# Editing an antibody against an SH3b domain-containing protein

The target was an SH3b domain-containing protein from *Lactiplantibacillus plantarum*.

Target sequence: MVNASSSGSTTNESGNYTFKTATNIRTAPSTSASIVGQYNAGDTVHYIGKVVADGYTWLKYVGASGATRYVAVVN

Starting antibody Fv, with heavy and light chains each numbered sequentially: VH: EVQLVQSGAEVKKPGSSVKVSCKASGGTFKRVVYSWVRQAPGQGLEWMGGYFRIIGTTNYAQKFQGRVTITADESTSTAYMELSSLRSEDTAVYYCARVTLVRSGNGHEFEFSGEYWGQGTLVTVSS VL: DIQMTQSPSSLSASVGDRVTITCRASQSVYSLLNWYQQKPGKAPKLLIYDASKLQSGVPSRFSGSGSGTDFTLTISSLQPEDFATYYCQQNLQYPYTFGQGTKLEIK

This is the structural model for those sequences.
């Protein structure tokens, strides 16, 4: 189910996303959150949710360590 | 096993700049995050900013934005912090810290491996 | 900015005592919390990262626990070399703020 709510809303939605440009991997859905890695254009991630926050849509996924990770896409 | 050696103490006048160096011996050149933290006399620790070398991103505390520049020279394994427009309240010991990382199994993320600090550099700002 | 508040600000203890220091974040930092030890005139030294994991070379009498907003550093049997100031720090988001410190003194 897609949630059209404004910033701060979270939906449980899964899918695959292919990055169009280099994208930082963050610890929270915020442009102030720590950067812990980076995807390149053409890389794919399987996300398990979306968060609308900080002017972006963030894809939520489980990273390699089991920690939750966030990547910003166009809002 | 990683050692960080910082440049020596400096006495500066208000309005000038200081550039502190932090040379690392051993460890990786690429998978590092450099951080700069200061401590005014008798006070606690204050994070100033950091540089994630392999990603090429720099982040500064808003308080220092516009006055601080953090860089690194891979050929000498040396990080630098330059603070401009110095004021008397900038009198502090300035520490560098170096976080080493390992690349995760997915190849896109980094995980903590270790953290070591330099000995500190006293910068005194007086008229 | 995330505010980090330590408690107590100082304490006196004897060698052999069990010591507990707490740190509270103004918002959840999950497990992204470090503990540091600093002796007078020396650089801080990392003890604990990710709330509970020991840095290499740190004695096992040090332990960390907690998640979210409330965190604890415990020294199970205080040694003479443990008298120092202890700081927590969050690394969920920039700036990586420290607590104000807890000074541990010999009784």

All structures and binding effects here were predicted by computation, and none was measured in an experiment.

## Light Y94->V + light Y96->L

Both tyrosines sat in CDR-L3. Light Y94 lay against target A33 and S34 and hydrogen-bonded to the backbones of S32 and I35, while light Y96 touched and hydrogen-bonded to target S34.

Computed binding went down sharply from the starting design, which remained the baseline. The mutant could not be placed reliably on the target. Valine and leucine lack both ring and hydroxyl, so the grip on this target loop probably suffered.

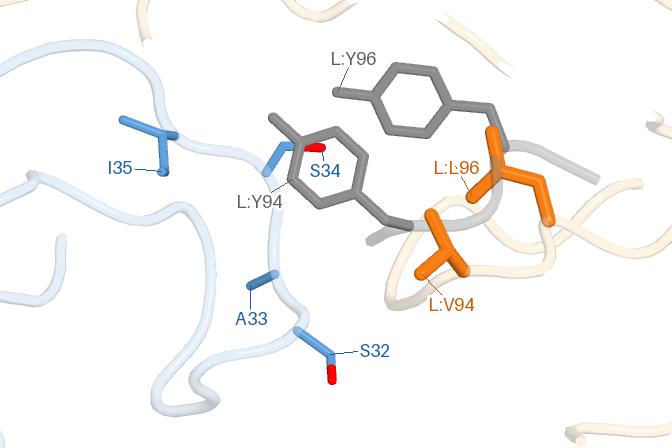
Light Y94->V + light Y96->L near target S32, A33, S34 and I35, with old side chains gray, new ones orange and target residues blue. In every panel, a dashed line is a polar contact in that particular model; the text goes by what most predictions agree on, which may be fewer bonds.

## Heavy F52->N + heavy E109->M

Heavy F52, in CDR-H2, rested on target I35 and V36. Heavy E109, in CDR-H3, touched target I25 and G63, hydrogen-bonded to Y61 and the A64 backbone, and formed a salt bridge with R69.

The pair was predicted to be very harmful, and no dependable binding arrangement emerged. Asparagine offers little to a hydrophobic patch and methionine cannot form a salt bridge, so either could have been responsible.

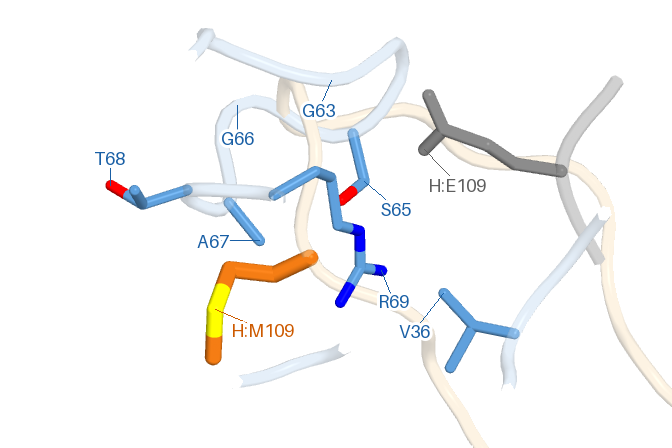
Heavy E109->M, overlaid on the baseline pose, near target V36, G63, S65 and R69.

## Heavy S104->I + light Q93->F

Heavy S104, in CDR-H3, only grazed target A64. Light Q93, in CDR-L3, touched target S32.

Computed binding went up, and this mutant became the baseline. Heavy I104 settled against target A64 and S65, although heavy N106 lost its contact with A64. Light F93 spread over target A28, S30, S32 and A33. Larger nonpolar side chains probably covered these small loop residues better, but each edit's share was unknown.

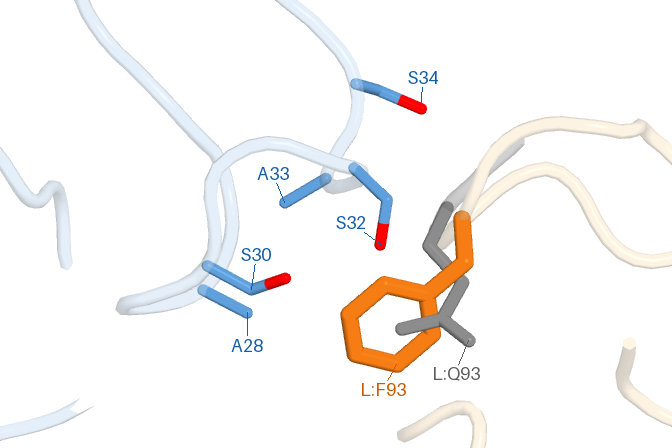
Light Q93->F near target A28, S30, S32 and A33.

## Heavy H108->F + light L92->S

Heavy H108, in CDR-H3, hydrogen-bonded to the target Q38 backbone and touched Y39. Light L92, in CDR-L3, leaned on target T27 and made backbone hydrogen bonds with T27 and S34.

These edits were predicted to be harmful and were dropped. The pose shifted, and heavy F108 lay against target G37 and Q38 instead of Y39. Light S92 kept backbone bonds but no longer covered T27. Heavy I104 and N106 found new partners while heavy I55 and T57 lost theirs, apparently a poor exchange.

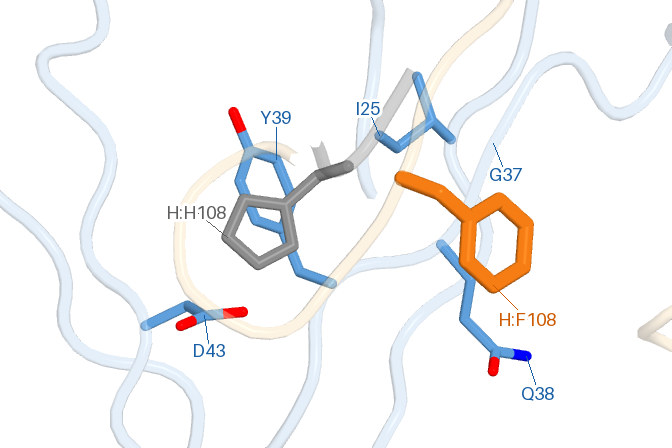
Heavy H108->F near target G37, Q38, Y39 and D43.

## Heavy E111->K + light Y96->S

Heavy E111, in CDR-H3, brushed target S65, and light Y96 held S34 through contact and a hydrogen bond.

Computed binding fell steeply, leaving no trustworthy model of the complex. Serine has a hydroxyl but was probably too short to replace tyrosine's. The charge reversal at heavy 111 may also have contributed.

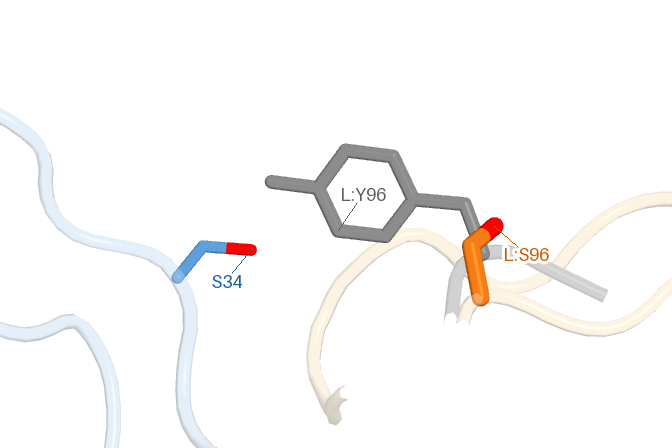
Light Y96->S beside target S34.

## Heavy F52->Y + heavy E111->Q

In the baseline, heavy F52 touched target I35, and heavy E111 was at the fringe of S65.

Though chemically modest, the edits were predicted to be strongly harmful. Neither new residue held a consistent target contact. Heavy I55 moved from target G37 toward I35, heavy T57 left I35, and light L92 lost its bond to T27. The added hydroxyl may have fitted poorly near I35, or the glutamate may have mattered beyond its faint contact.

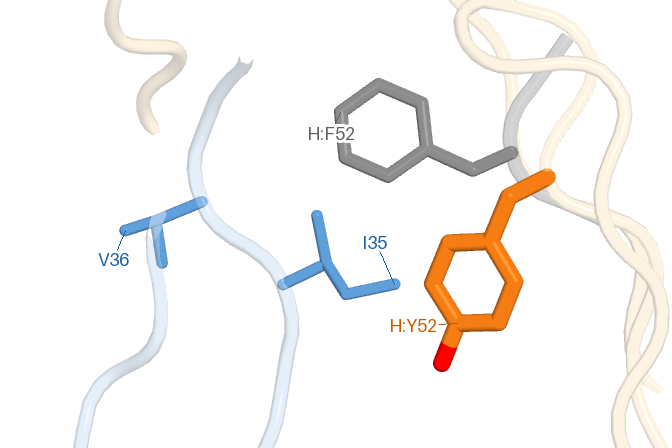
Heavy F52->Y near target I35 and V36.

## Heavy I55->H + heavy E109->Q

Heavy I55, in CDR-H2, covered target G37 and Q38. Heavy E109 engaged target Y61, G63, A64 and R69.

Computed binding went far down. Heavy H55 touched target I35 instead. Heavy Q109 retained G63 and the A64 backbone bond, but lost the Y61 bond and the R69 salt bridge, and light Y94 and Y96 also gave up contacts. Glutamine resembles glutamate without its charge, making the salt bridge a plausible part of the loss.

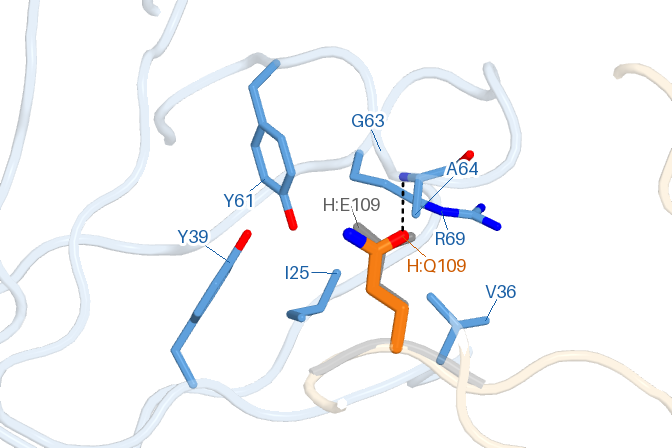
Heavy E109->Q near target Y61, G63, A64 and R69.

## Heavy H108->I + light Y96->L

Heavy H108 bonded to the target Q38 backbone and lay beside Y39, while light Y96 engaged target S34.

The combination was predicted to be harmful. Heavy I108 preserved the backbone-to-backbone bond and the Y39 contact, and heavy F52 regained target V36, but light L96 had no lasting partner. Losing S34 seemed the simpler explanation, though histidine's polar ring may also have mattered.

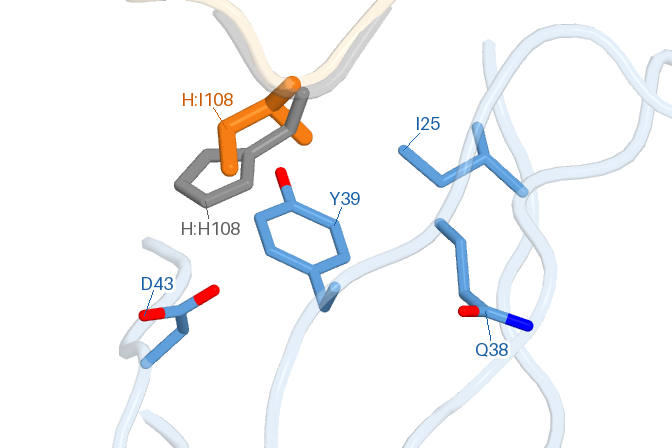
Heavy H108->I near target Q38, Y39 and D43.

## Heavy G105->H + heavy F110->S

Both positions lay in CDR-H3. Heavy G105 skimmed target A64, while heavy F110 paired its backbone with target V36 and rested on G37.

Computed binding dropped heavily, and the mutant's position on the target was uncertain. A target glycine leaves flat backbone exposed, which a ring can cover and serine cannot. Replacing heavy G105 may also have restricted the loop's shape.

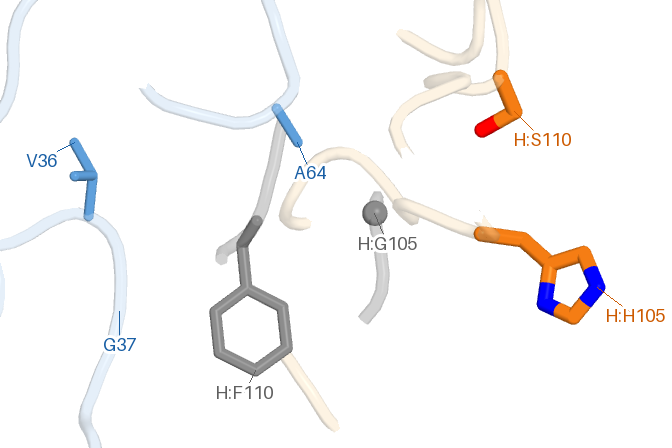
Heavy G105->H + heavy F110->S, overlaid on the baseline pose, near target V36, G37 and A64.

## Heavy I55->V + heavy I104->R

Heavy I55 lay over target G37 and Q38, and heavy I104 over A64 and S65.

Computed binding went down, so both isoleucines stayed. Heavy V55 kept the old partners and added target I35, and heavy R104 still reached A64 and S65. These contacts did not explain the decline, although arginine brought a charge without gaining a salt bridge.

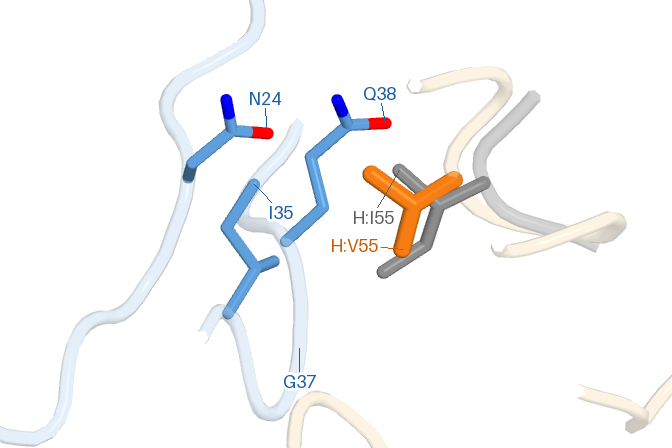
Heavy I55->V near target I35, G37 and Q38.

## Heavy E109->S + heavy E111->Y

Heavy E109 made the salt bridge to target R69 and contacted Y61, G63 and A64. Heavy E111 had only a glancing contact with target S65.

This mutant was predicted to be severely harmful and yielded no credible docked structure. Short, neutral serine probably could not replace the link to R69, while the effect of the bulky tyrosine could not be separated out.

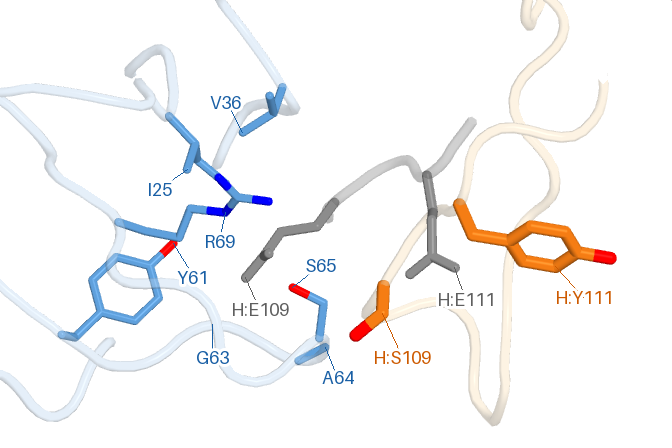
Heavy E109->S + heavy E111->Y, overlaid on the baseline pose, near target Y61, G63, A64, S65 and R69.

## Light L32->Y + light L92->Y

Light L32, in CDR-L1, and light L92 both leaned on target T27. Light L92 also made backbone bonds with target T27 and S34.

The pair was predicted to be helpful and joined heavy I104 and light F93 in a new baseline. Light Y32 stayed on target T27 and added a hydrogen bond to R69. Light Y92 kept backbone bonds to T27 and S34 and extended to A28. The tyrosines probably helped by preserving the leucines' contacts while reaching farther, though neither was tested alone.

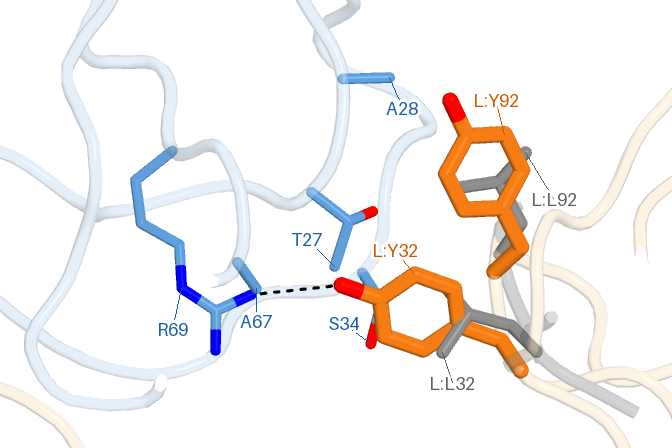
Light L32->Y + light L92->Y near target T27, A28, S34 and R69.

## Light Y32->F + light F93->W

Light Y32 linked target T27 and R69, and light F93 covered target A28, S30, S32 and A33.

Computed binding went down by a wide margin. Light F32 kept T27 but had no hydroxyl for R69. Light W93 lost A28, and light Y94 lost its bond to the target I35 backbone. Aromatic character alone was apparently insufficient, with the hydroxyl, the ring size or both mattering.

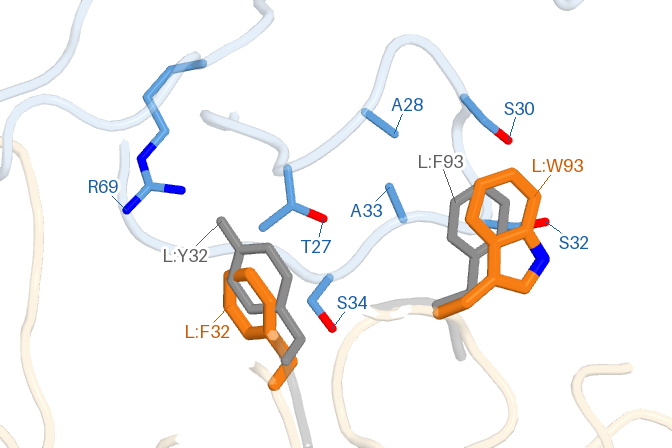
Light Y32->F + light F93->W near target T27, A28, S30, S32, A33 and R69.

## Heavy F110->W + light Y94->K

Heavy F110 sat along target V36 and G37, and light Y94 along target S32 to I35.

The edits were predicted to be highly harmful, with no reliable bound pose. Tryptophan may have been too large for its site, and flexible, charged lysine was probably a poor substitute for a flat ring.

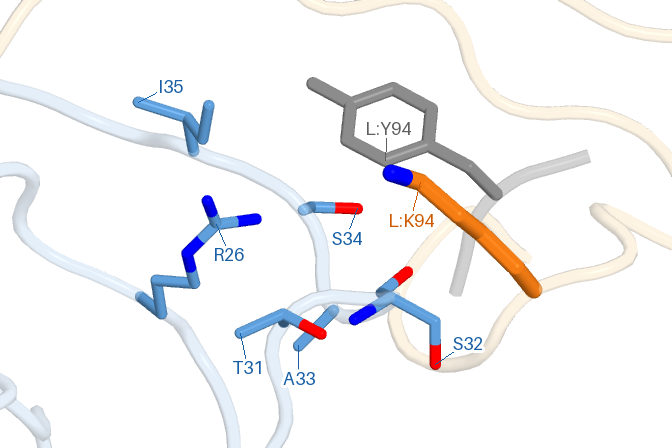
Light Y94->K near target S32, A33, S34 and I35.

## Heavy E109->D + light Y94->W

Heavy E109 touched target G63 and bonded to the A64 backbone and R69. Light Y94 covered target A33 and S34 and bonded to the S32 and I35 backbones.

Computed binding fell sharply. Heavy D109 kept the salt bridge and added a bond to the target S65 backbone, while light W94 lost the I35 bond and the A33 contact. Despite some new contacts, heavy H108 and F110 lost their backbone pairing with target Q38 and V36. The shorter acid may have pulled CDR-H3 out of position, though tryptophan could also have disturbed the fit.

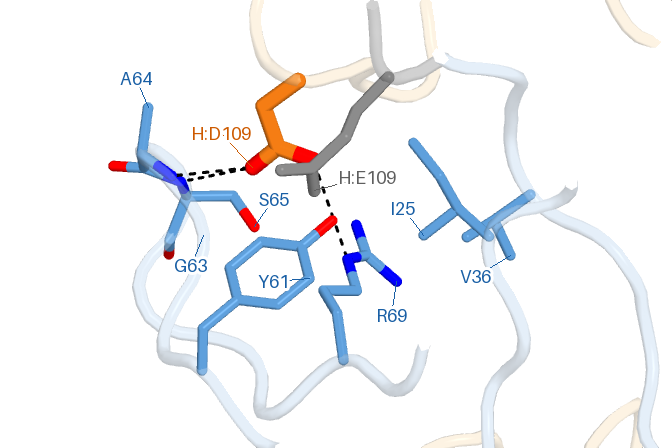
Heavy E109->D near target G63, A64, S65 and R69.

## Heavy I104->S + light F93->Q

Heavy I104 touched target A64, and light F93 spanned target A28, S30, S32 and A33. These edits restored the starting residues while retaining light Y32 and Y92.

The reversal was predicted to be very harmful. Heavy S104 had no stable contact, light Q93 merely skimmed target S32 to S34, and light Y94 lost its I35 bond. Nonpolar coverage at one or both positions therefore seemed to matter even with the new tyrosines present.

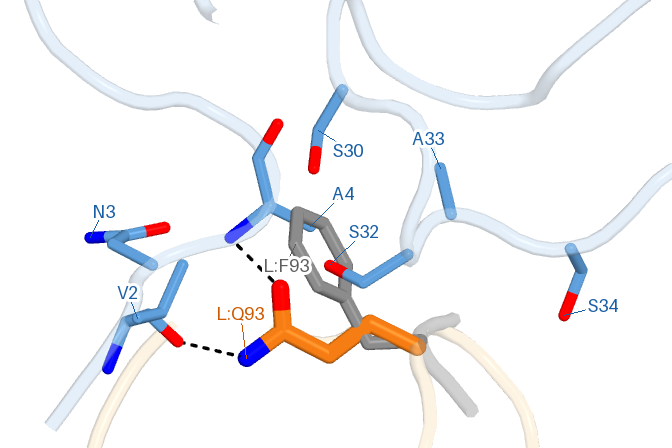
Light F93->Q near target S30, S32, A33 and S34.

## Heavy I55->R + heavy E111->D

Heavy I55 rested on target G37 and Q38, while heavy E111 just reached S65.

Computed binding went down steeply. The pose moved, heavy R55 only grazed target Q38, and heavy D111 had no persistent contact. Heavy E109 also lost target G63 and its A64 bond. A long, charged arginine probably suited the isoleucine's site poorly, but shortening heavy 111 could also have unsettled CDR-H3.

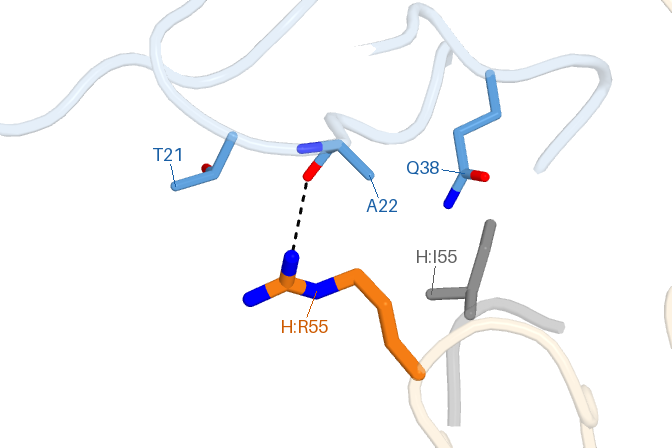
Heavy I55->R near target T21, A22 and Q38, with the baseline antibody overlaid on the mutant's pose.

## Heavy F110->E + light Y32->H

Heavy F110 paired with the target V36 backbone and covered G37. Light Y32 touched target T27 and bonded to R69.

Together the edits were predicted to be strongly harmful. Heavy E110 made only faint contacts, heavy H108 lost its pairing with target Q38, and light H32 kept T27 without bonding to R69. Glutamate probably covered the strand poorly, and histidine lacked tyrosine's reach.

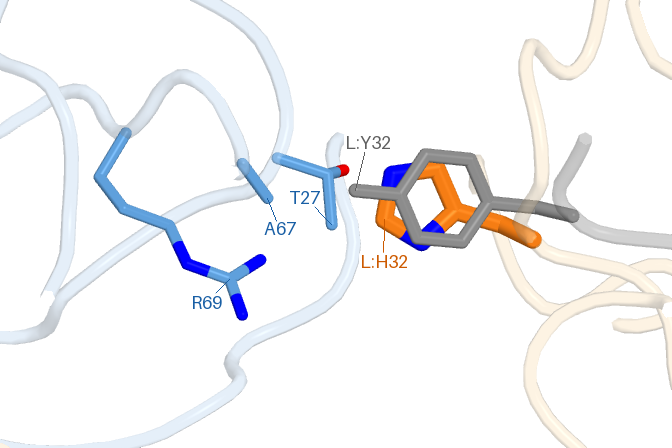
Light Y32->H near target T27, A67 and R69.

## The final design and what the target wants

The best design carried heavy S104->I + light L32->Y + light L92->Y + light Q93->F. Its computed binding was far above that of the start, and its interface was predicted with confidence.

Final sequence: VH: EVQLVQSGAEVKKPGSSVKVSCKASGGTFKRVVYSWVRQAPGQGLEWMGGYFRIIGTTNYAQKFQGRVTITADESTSTAYMELSSLRSEDTAVYYCARVTLVRIGNGHEFEFSGEYWGQGTLVTVSS VL: DIQMTQSPSSLSASVGDRVTITCRASQSVYSYLNWYQQKPGKAPKLLIYDASKLQSGVPSRFSGSGSGTDFTLTISSLQPEDFATYYCQQNYFYPYTFGQGTKLEIK

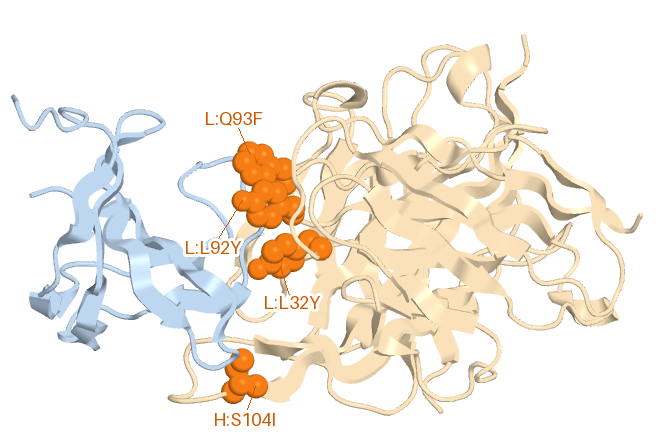
The final complex, with the target pale blue, the antibody pale orange and side chains that differ from the start as orange spheres.

Because edits came in pairs, preferences at single positions remained inferences. Along target T27 to I35, the predictions favored aromatic coverage of small residues: light Y92 on T27 and A28, light F93 across A28, S30, S32 and A33, and light Y94 and Y96 around S34, with hydrogen bonds to the I35 backbone and S34 respectively.

Along target I35 to Y39, they favored hydrophobic heavy F52, I55 and F110, with heavy H108 and F110 pairing backbones with Q38 and V36. Near target A64 they favored nonpolar heavy I104. At target R69 they favored both a full-length acid, heavy E109, and the hydroxyl of light Y32.

The predictions argued against shrinking the interface aromatics, enlarging them to tryptophan, putting charge at heavy 55, 104 or 110, and neutralizing or shortening heavy E109. They also favored leaving heavy E111 alone: it hardly met the target, yet every mutant that changed it had much lower computed binding, possibly because of the accompanying edits.